The surface that the binder covered on its target, a DUF982 domain-containing protein, was built from helices, the loop between them and a short stretch near the N-terminus. Methionines, leucines and a tyrosine gave the helices a largely nonpolar face, while the loop offered backbone groups for hydrogen bonding. The binder was an antibody Fv. All structures and binding changes described here came from computation rather than laboratory measurement.

Target sequence: MDDLIDAGDFDKPVRVEIGARELDVYSTLQAAEMLMYDWPIGETGARMEARMTCMKVLGGSEPPETARKAFTKAAKEADILAC

Starting design: VH: QVQLVQSGAEVKKPGASVKVSCKASGYTFTGYSYNWVRQAPGQGLEWMGEIYPKEGIAYYDEKFQGRVTMTRDTSISTAYMELSRLRSDDTAVYYCARTDYSGGILEDYWGQGTTVTVSS VL: DIQMTQSPSFLSASVGDRVTITCRASQSIYIFFAWYQQKPEKAPKRLIYKASTLDSGVPSRFSGSGSGTEFTLTISSLQPEDFATYYCQQFFFPGYTFGQGTKLEIK

Predicted structure:
């Protein structure tokens, strides 16, 4: 039996830019931690939906692609999405 | 400075409804979510639900689904929790709480609590 | 809902003692977890979030550890103001449930 932690890995990372730094977000777990604990703006609908979608993915009820899309939308709203 | 001020104590009969208010001050109300938590006498904390005031979207614990409604009035920076079809075991202190990890300040704020007594 | 089970439910200790309180989740909640302190007639106060990160102004004698399903709160040297009830809480969607509480009393 494998007890591997399912982080909900993305098939492609989401590149974000905070100040002058670029950071790749590789998984739903990483995205959820950013949305919950380290977000550059206050609560918004897009941030809340991204967080909830991440939790659904980590709970096994949705595929990681749904969290990647929702996180990308929230990152664009927060003006941190790198092109 | 951040404050959450709740409405005063209520005494209700079984079958009635109660609506508790939570007025925020000292910050932008819609930039945060608000949790409602209750505590029966001598008992532990029980999470009831959370409202996201910007969108007006609420999530409820299954235990309260169908009896609880969480709303807000953004014009007066106030969150509300209404519990219907009250029973004696709904007697508790009801808290509103703001928990937020964004905006550079990681702070936890609770209202003073509202005592609701349900008795015949 | 995810069940959070604390142990012990009651703990009697003396000033200066080291105490440990444990919380177990019914399924993995990763690190979406916090510890709260509540004194009589007061609202709860968050001590630790993200399982191990101290909130601002919380004394360094408090520490938290764990991830997944097992979490601990440790107080390295009890002070008189630490006698209170302690609750764990999970933030893993849905239903942000609390543990049943651990009452820490002076011996």
């Amino acid at each position: 039996m494998d007890d591997l932690i399912d982080a909900g890995d993305f098939d492609k990372p989401v590149r974000v830019e905070i100040g002058a730094r670029e950071l790749d977000v590789y998984s739903t777990l990483q995205a959820a931690e950013m949305l919950m604990y380290d977000w550059p703006i206050g609560e918004t609908g897009a941030r809340m939906e991204a967080r909830m979608t991440c939790m659904k993915v980590l709970g096994g009820s949705e595929p990681p692609e749904t969290a990647r899309k929702a996180f990308t939308k929230a990152a664009k709203e927060a003006d941190i999405l790198a092109c | 400075q951040v404050q959450l001020v709740q409405s005063g104590a209520e005494v209700k009969k079984p079958g009635a409804s109660v609506k508790v208010s939570c007025k925020a001050s000292g910050y932008t109300f819609t930039g945060y979510s608000y949790n409602w938590v209750r505590q029966a006498p001598g008992q532990g904390l029980e999470w009831m639900g959370e409202i996201y005031p910007k969108e007006g979207i609420a999530y409820y614990d299954e235990k309260f689904q169908g009896r609880v409604t969480m709303t807000r009035d953004t014009s007066i920076s106030t969150a509300y929790m209404e519990l219907s079809r009250l029973r004696s075991d709904d007697t508790a202190v009801y808290y509103c709480a703001r928990t937020d990890y964004s905006g550079g300040i990681l702070e936890d704020y609770w209202g003073q609590g509202t005592t609701v007594t349900v008795s015949s | 809902d995810i069940q959070m089970t604390q142990s012990p439910s009651f703990l009697s200790a003396s000033v200066g003692d080291r105490v440990t309180i444990t919380c177990r989740a019914s399924q993995s909640i990763y690190i979406f977890f916090a510890w709260y302190q509540q004194k009589p007639e007061k609202a709860p106060k968050r001590l630790i979030y993200k399982a191990s990160t101290l909130d601002s102004g919380v004394p360094s004698r408090f520490s938290g550890s764990g991830s997944g399903t097992e979490f601990t709160l440790t107080i390295s040297s009890l002070q008189p103001e630490d006698f209170a009830t302690y609750y764990c809480q999970q933030f893993f969607f849905p239903g942000y449930t609390f543990g049943q509480g651990t009452k820490l009393e002076i011996k």

Numbering is sequential along each chain and follows no antibody convention. Binder residues are marked heavy or light; all others belong to the target.

The first variant carried light Phe32→Val in CDR-L1, where the phenylalanine had nestled among target Leu29, Ala32, Glu33, Met36, Tyr37 and Met55. This variant was predicted to bind the target far worse than the starting design. No reliable binding geometry emerged. Valine, short and branched, probably could not fill the space the ring had occupied.

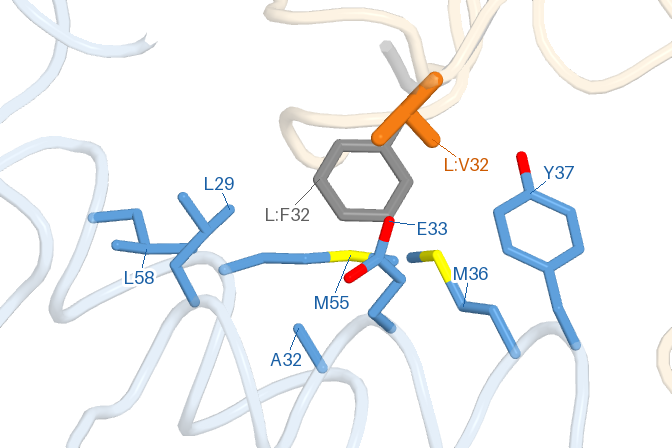
Light Phe32→Val among target Leu29, Met36, Tyr37 and Met55, with the old side chain gray, the new one orange and target residues blue. These views use one predicted model apiece and draw its polar contacts as dashes; the text counts only contacts that most of the models share.

Light Tyr30→Arg in CDR-L1 was paired with light Phe91→Ile in CDR-L3. The tyrosine had rested on target Ile5, Leu29 and Leu58 and hydrogen-bonded to the Asp6 backbone; the phenylalanine had only grazed Met36 and Met55. Against the target, the variant's computed performance was worse than the starting design's. Arginine kept only Leu29, while isoleucine met Met36 and heavy Glu50 gained a salt bridge to target Arg51. Losing the tyrosine's contacts may have outweighed these gains, although the mutations were not separated.

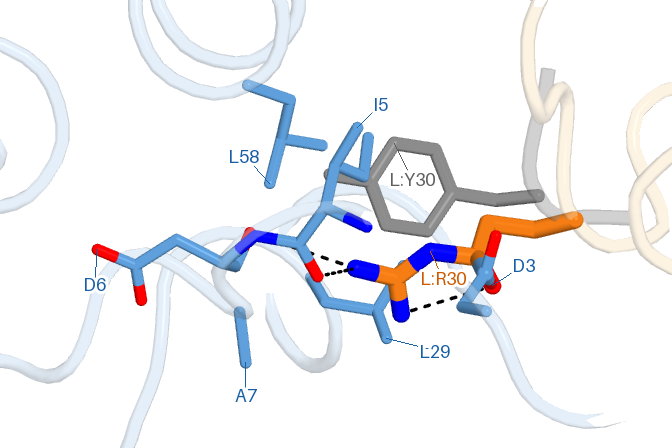
Light Tyr30→Arg beside target Ile5, Asp6, Leu29 and Leu58.

Light Phe32→Leu came with the framework mutation light Tyr49→Ala. Both old rings had leaned on target Tyr37, the phenylalanine also lying among Leu29, Met36, Met55 and their neighbors. With these mutations in place, modelled engagement of the target was far worse than at the start. The complex could not be placed with confidence. Removing aromatic surface around target Tyr37 was a plausible cause, with each mutation's share unknown.

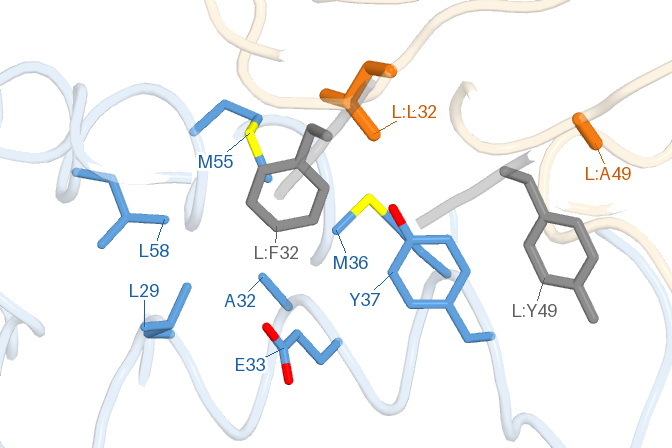
Light Phe32→Leu and light Tyr49→Ala with target Glu33, Met36, Tyr37 and Met55.

Light Tyr30→Ile and light Ile31→Leu altered adjacent CDR-L1 residues. The tyrosine had spanned target Ile5, Asp6, Leu29 and Leu58; the isoleucine had touched Glu33 and hydrogen-bonded through its backbone to Tyr37. In the prediction, the pair appeared to impair binding relative to the start. Light Ile30 retained Ile5 and Leu29, and light Leu31 only the backbone bond. Nonpolar side chains alone seemed insufficient here, perhaps because reach and shape also mattered.

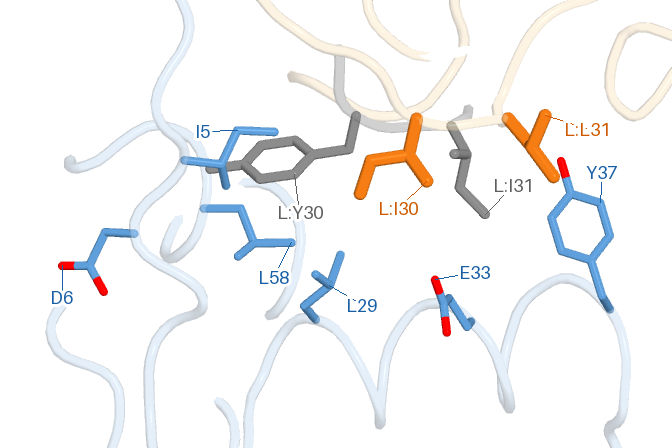
Light Tyr30→Ile and light Ile31→Leu near target Ile5, Leu29, Glu33 and Tyr37.

Heavy Tyr101→Leu in CDR-H3 was combined with light Tyr30→Ser. The heavy tyrosine had covered target Met36 and Tyr37, and the light one the patch around Ile5 and Leu58. This variant was expected to bind worse than the starting design. Leucine scarcely reached the old partners, serine hydrogen-bonded to target Glu33, and the binder shifted, losing the backbone bond between heavy Gly31 and target Glu43. Either ring may have helped to hold its orientation.

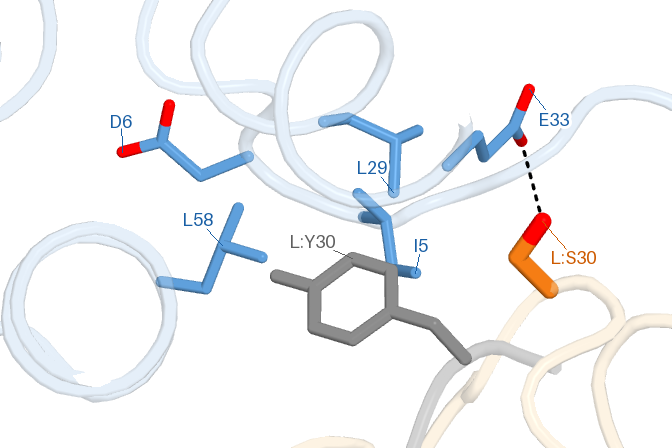
Light Tyr30→Ser with target Ile5, Leu29, Glu33 and Leu58.

Heavy Gly31→Asp in CDR-H1 accompanied heavy Tyr52→Phe in CDR-H2. The glycine had bonded backbone to backbone with target Glu43, and the tyrosine had lain against Glu43 and Met48. Against the target, the variant was predicted to perform better than the starting design, and it became the best design so far. Both new residues kept the same partners, so the contacts did not explain the gain or show which mutation supplied it.

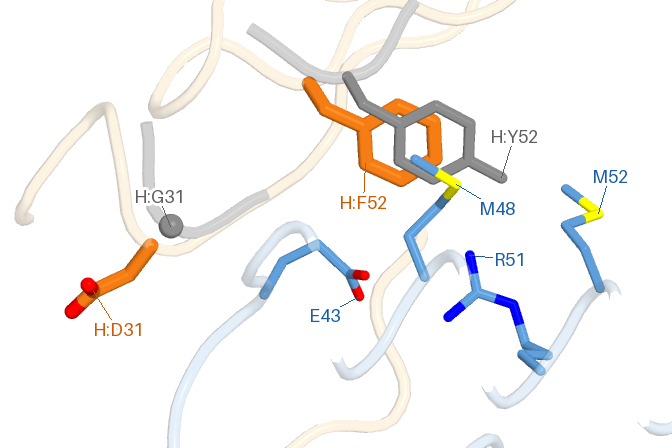
Heavy Tyr52→Phe and heavy Gly31→Asp near target Glu43, Met48, Arg51 and Met52.

On that background, heavy Glu55→Asp shortened a CDR-H2 residue that had pressed against target Gly45 and hydrogen-bonded to its backbone. With aspartate in place, computed engagement was worse than for the best design so far. The hydrogen bond survived, but the packing did not. Since the charge was unchanged, glutamate's extra methylene probably supplied useful reach.

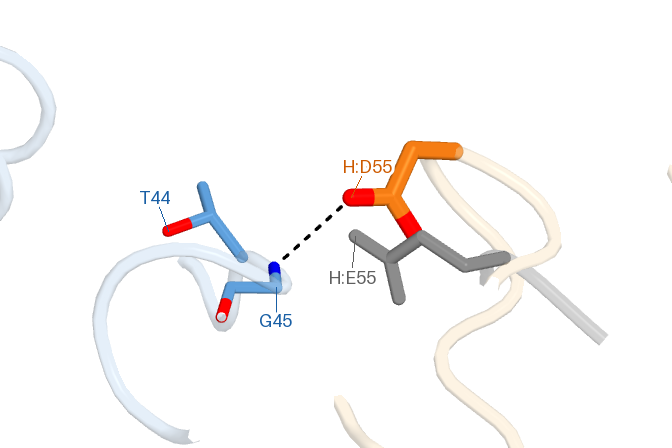
Heavy Glu55→Asp beside target Thr44 and Gly45.

Light Phe32→Trp enlarged the ring seated among target Leu29, Ala32, Glu33, Met36, Tyr37 and Met55. The mutation appeared to impair predicted binding severely. Tryptophan reached Leu58 but lost Glu33, as did neighboring light Ile31. These modest changes hardly accounted for so large a decline; the site may have been too snug for an indole.

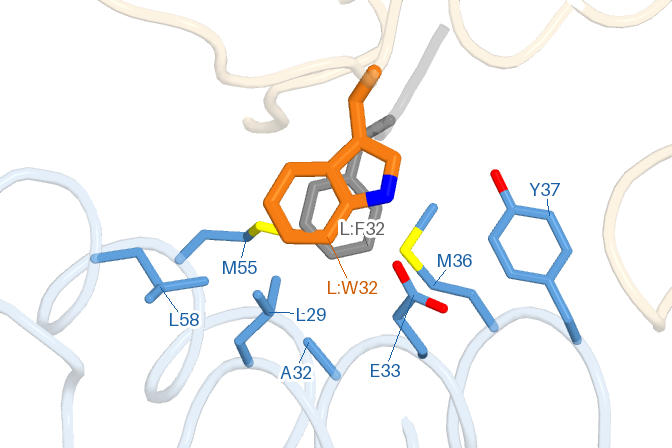
Light Phe32→Trp among target Leu29, Glu33, Met36, Tyr37, Met55 and Leu58.

Heavy Glu55→Asp was then joined by heavy Tyr101→Glu, replacing residues that had held target Gly45 and the Met36–Tyr37 pair, respectively. The variant was modelled as binding far worse than the best design so far. Aspartate merely brushed Gly45, and the new glutamate found no stable partner. The decline exceeded that with heavy Asp55 alone, suggesting an added cost for exchanging a ring for a charge beside nonpolar surface.

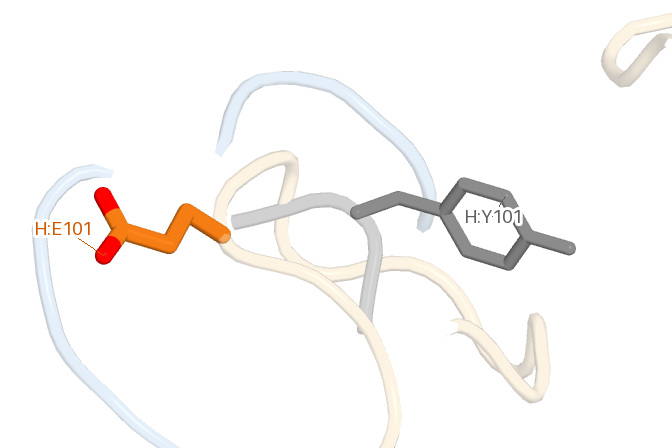
Heavy Tyr101→Glu, with the old binder laid onto the new pose and no target residue near enough to draw.

Heavy Phe52→Leu and light Phe91→Leu each replaced a ring. The first had lain on target Glu43 and Met48, while the second had skimmed Met36 and Met55. Against the target, the variant outperformed the best design so far in the prediction, and both mutations were carried forward. Heavy Leu52 kept its partners and added Thr44, although heavy Glu55 lost its packing on Gly45. Light Leu91 made only glancing contact with Met36, Tyr37 and Met55. Leucine may have fitted the target loop more comfortably, but neither mutation could be credited alone.

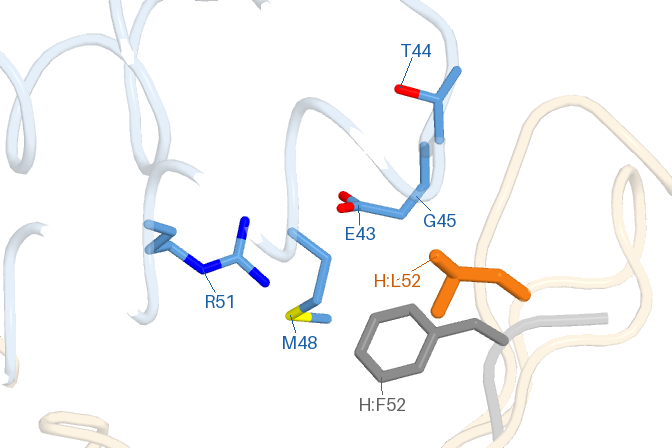
Heavy Phe52→Leu with target Glu43, Thr44, Gly45 and Met48.

Heavy Glu55→Tyr was paired with light Phe93→Ile in CDR-L3. The glutamate had touched target Thr44 and bonded to the Gly45 backbone, close to the like charge of Glu77; the phenylalanine had rested on Met52. With both in place, the target was predicted to be engaged worse than by the best design so far. Tyrosine kept the hydrogen bond and covered Thr44 and Gly45, whereas isoleucine made no lasting contact. The lost methionine contact was a plausible, though unisolated, cause.

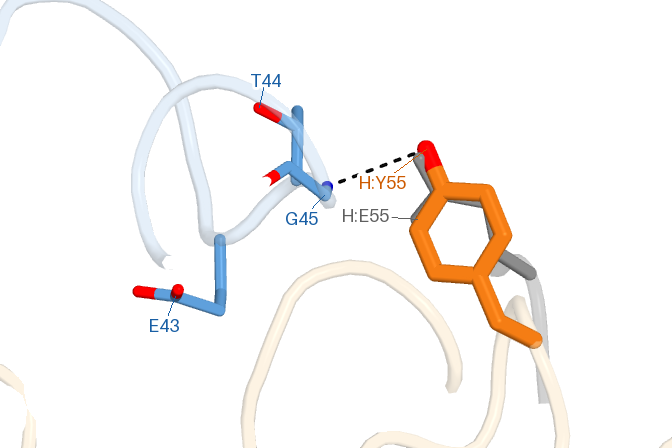
Heavy Glu55→Tyr beside target Glu43, Thr44 and Gly45.

Heavy Glu55→His came with heavy Ser102→Asp in CDR-H3. The glutamate had engaged target Thr44 and Gly45, and the serine had hydrogen-bonded to Arg47. Together the mutations appeared to impair modelled binding. Histidine only brushed Gly45, and aspartate formed no persistent contact, despite its potential to pair with arginine. Losing the hydrogen bonds probably cost more than any relief of repulsion near target Glu77.

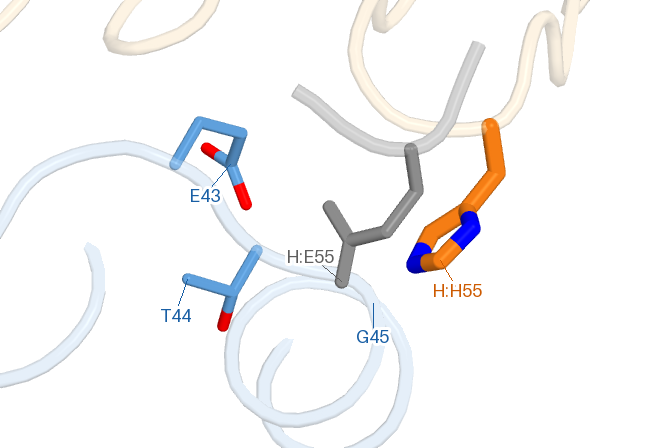
Heavy Glu55→His beside target Glu43, Thr44 and Gly45.

Light Tyr30→Leu replaced the residue that had lain across target Ile5, Leu29 and Leu58 and bonded to the backbones of Asp6 and Leu58. The variant was computed to bind worse than the best design so far. Leucine still touched Ile5 and Leu58, but Leu29 and the hydrogen bonds were lost. Made alone, this mutation suggested that tyrosine's combination of ring and hydroxyl suited the site.

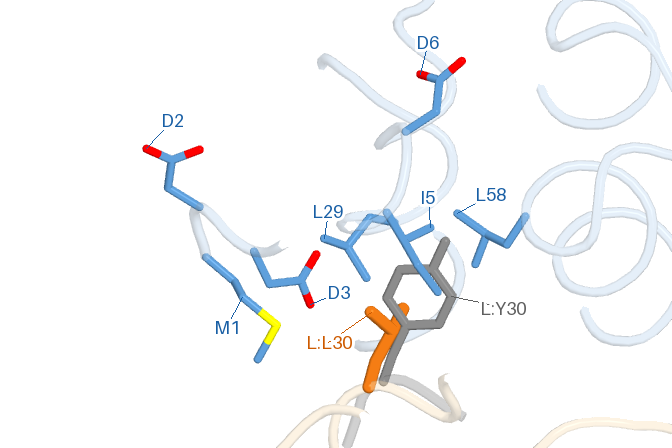
Light Tyr30→Leu near target Ile5, Asp6, Leu29 and Leu58.

Light Pro94→Leu changed a CDR-L3 residue that had made no consistent contact. Against the target, the variant was expected to perform better than the best design so far, and the mutation was kept. Leucine just reached target Met48. So faint a touch explained little; removing proline's backbone constraint may also have let the loop settle.

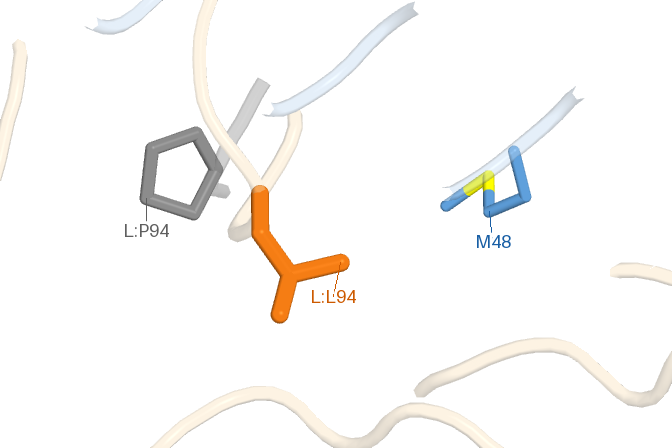
Light Pro94→Leu near target Met48.

Light Phe92→Ile, also in CDR-L3, replaced a ring that had covered target Met55 and Leu58. With isoleucine in place, predicted engagement was worse than for the best design so far. The new residue held only Met55, and light Phe32 lost its own contact with that methionine. The ring probably both reached farther and supported the neighboring packing.

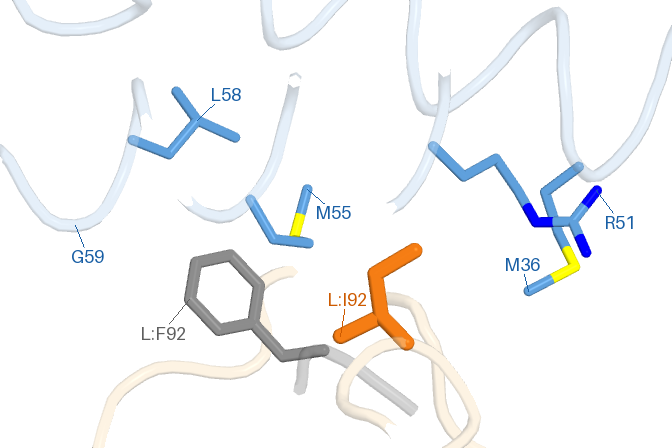
Light Phe92→Ile with target Met36, Met55, Leu58 and Gly59.

The best design overall was the light Pro94→Leu variant, which also carried heavy Gly31→Asp, heavy Tyr52→Leu (by way of phenylalanine) and light Phe91→Leu. It was predicted to bind far better than the starting design, with a confidently modelled interface.

Final design: VH: QVQLVQSGAEVKKPGASVKVSCKASGYTFTDYSYNWVRQAPGQGLEWMGEILPKEGIAYYDEKFQGRVTMTRDTSISTAYMELSRLRSDDTAVYYCARTDYSGGILEDYWGQGTTVTVSS VL: DIQMTQSPSFLSASVGDRVTITCRASQSIYIFFAWYQQKPEKAPKRLIYKASTLDSGVPSRFSGSGSGTEFTLTISSLQPEDFATYYCQQLFFLGYTFGQGTKLEIK

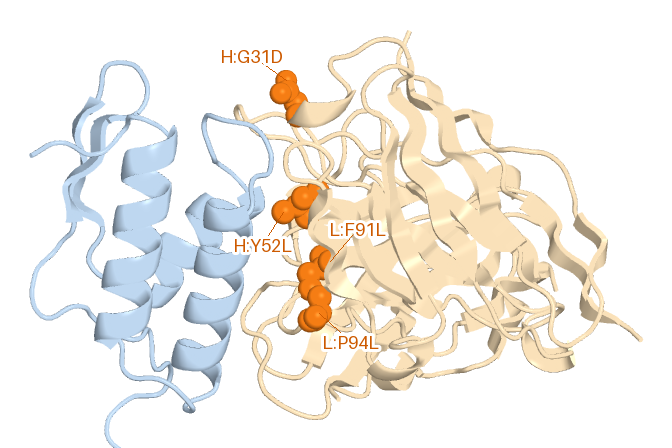
The whole final complex, with the target pale blue, the binder pale orange and side chains that differ from the start as orange spheres.

The predictions favored a binder that laid light-chain aromatic rings on the target's nonpolar helices. Light Phe32 was central, with smaller and larger replacements both faring far worse. Light Tyr30 combined packing with hydrogen bonds to the target backbone, and light Phe92 covered target Met55 and Leu58. Rings at light 49, light 93 and heavy 101 also seemed worth keeping, though they were changed only alongside other residues.

Along the target loop, the predictions favored a backbone bond from heavy 31 to target Glu43 and the reach of heavy Glu55 toward target Thr44 and Gly45. Gains came with leucine at light 94 and, in paired mutations, with aspartate at heavy 31 and leucines at heavy 52 and light 91. The changes to avoid were resizing light Phe32, removing the rings at light 30 or 92, shortening heavy Glu55 and, less certainly, placing acidic side chains at heavy 101 or 102.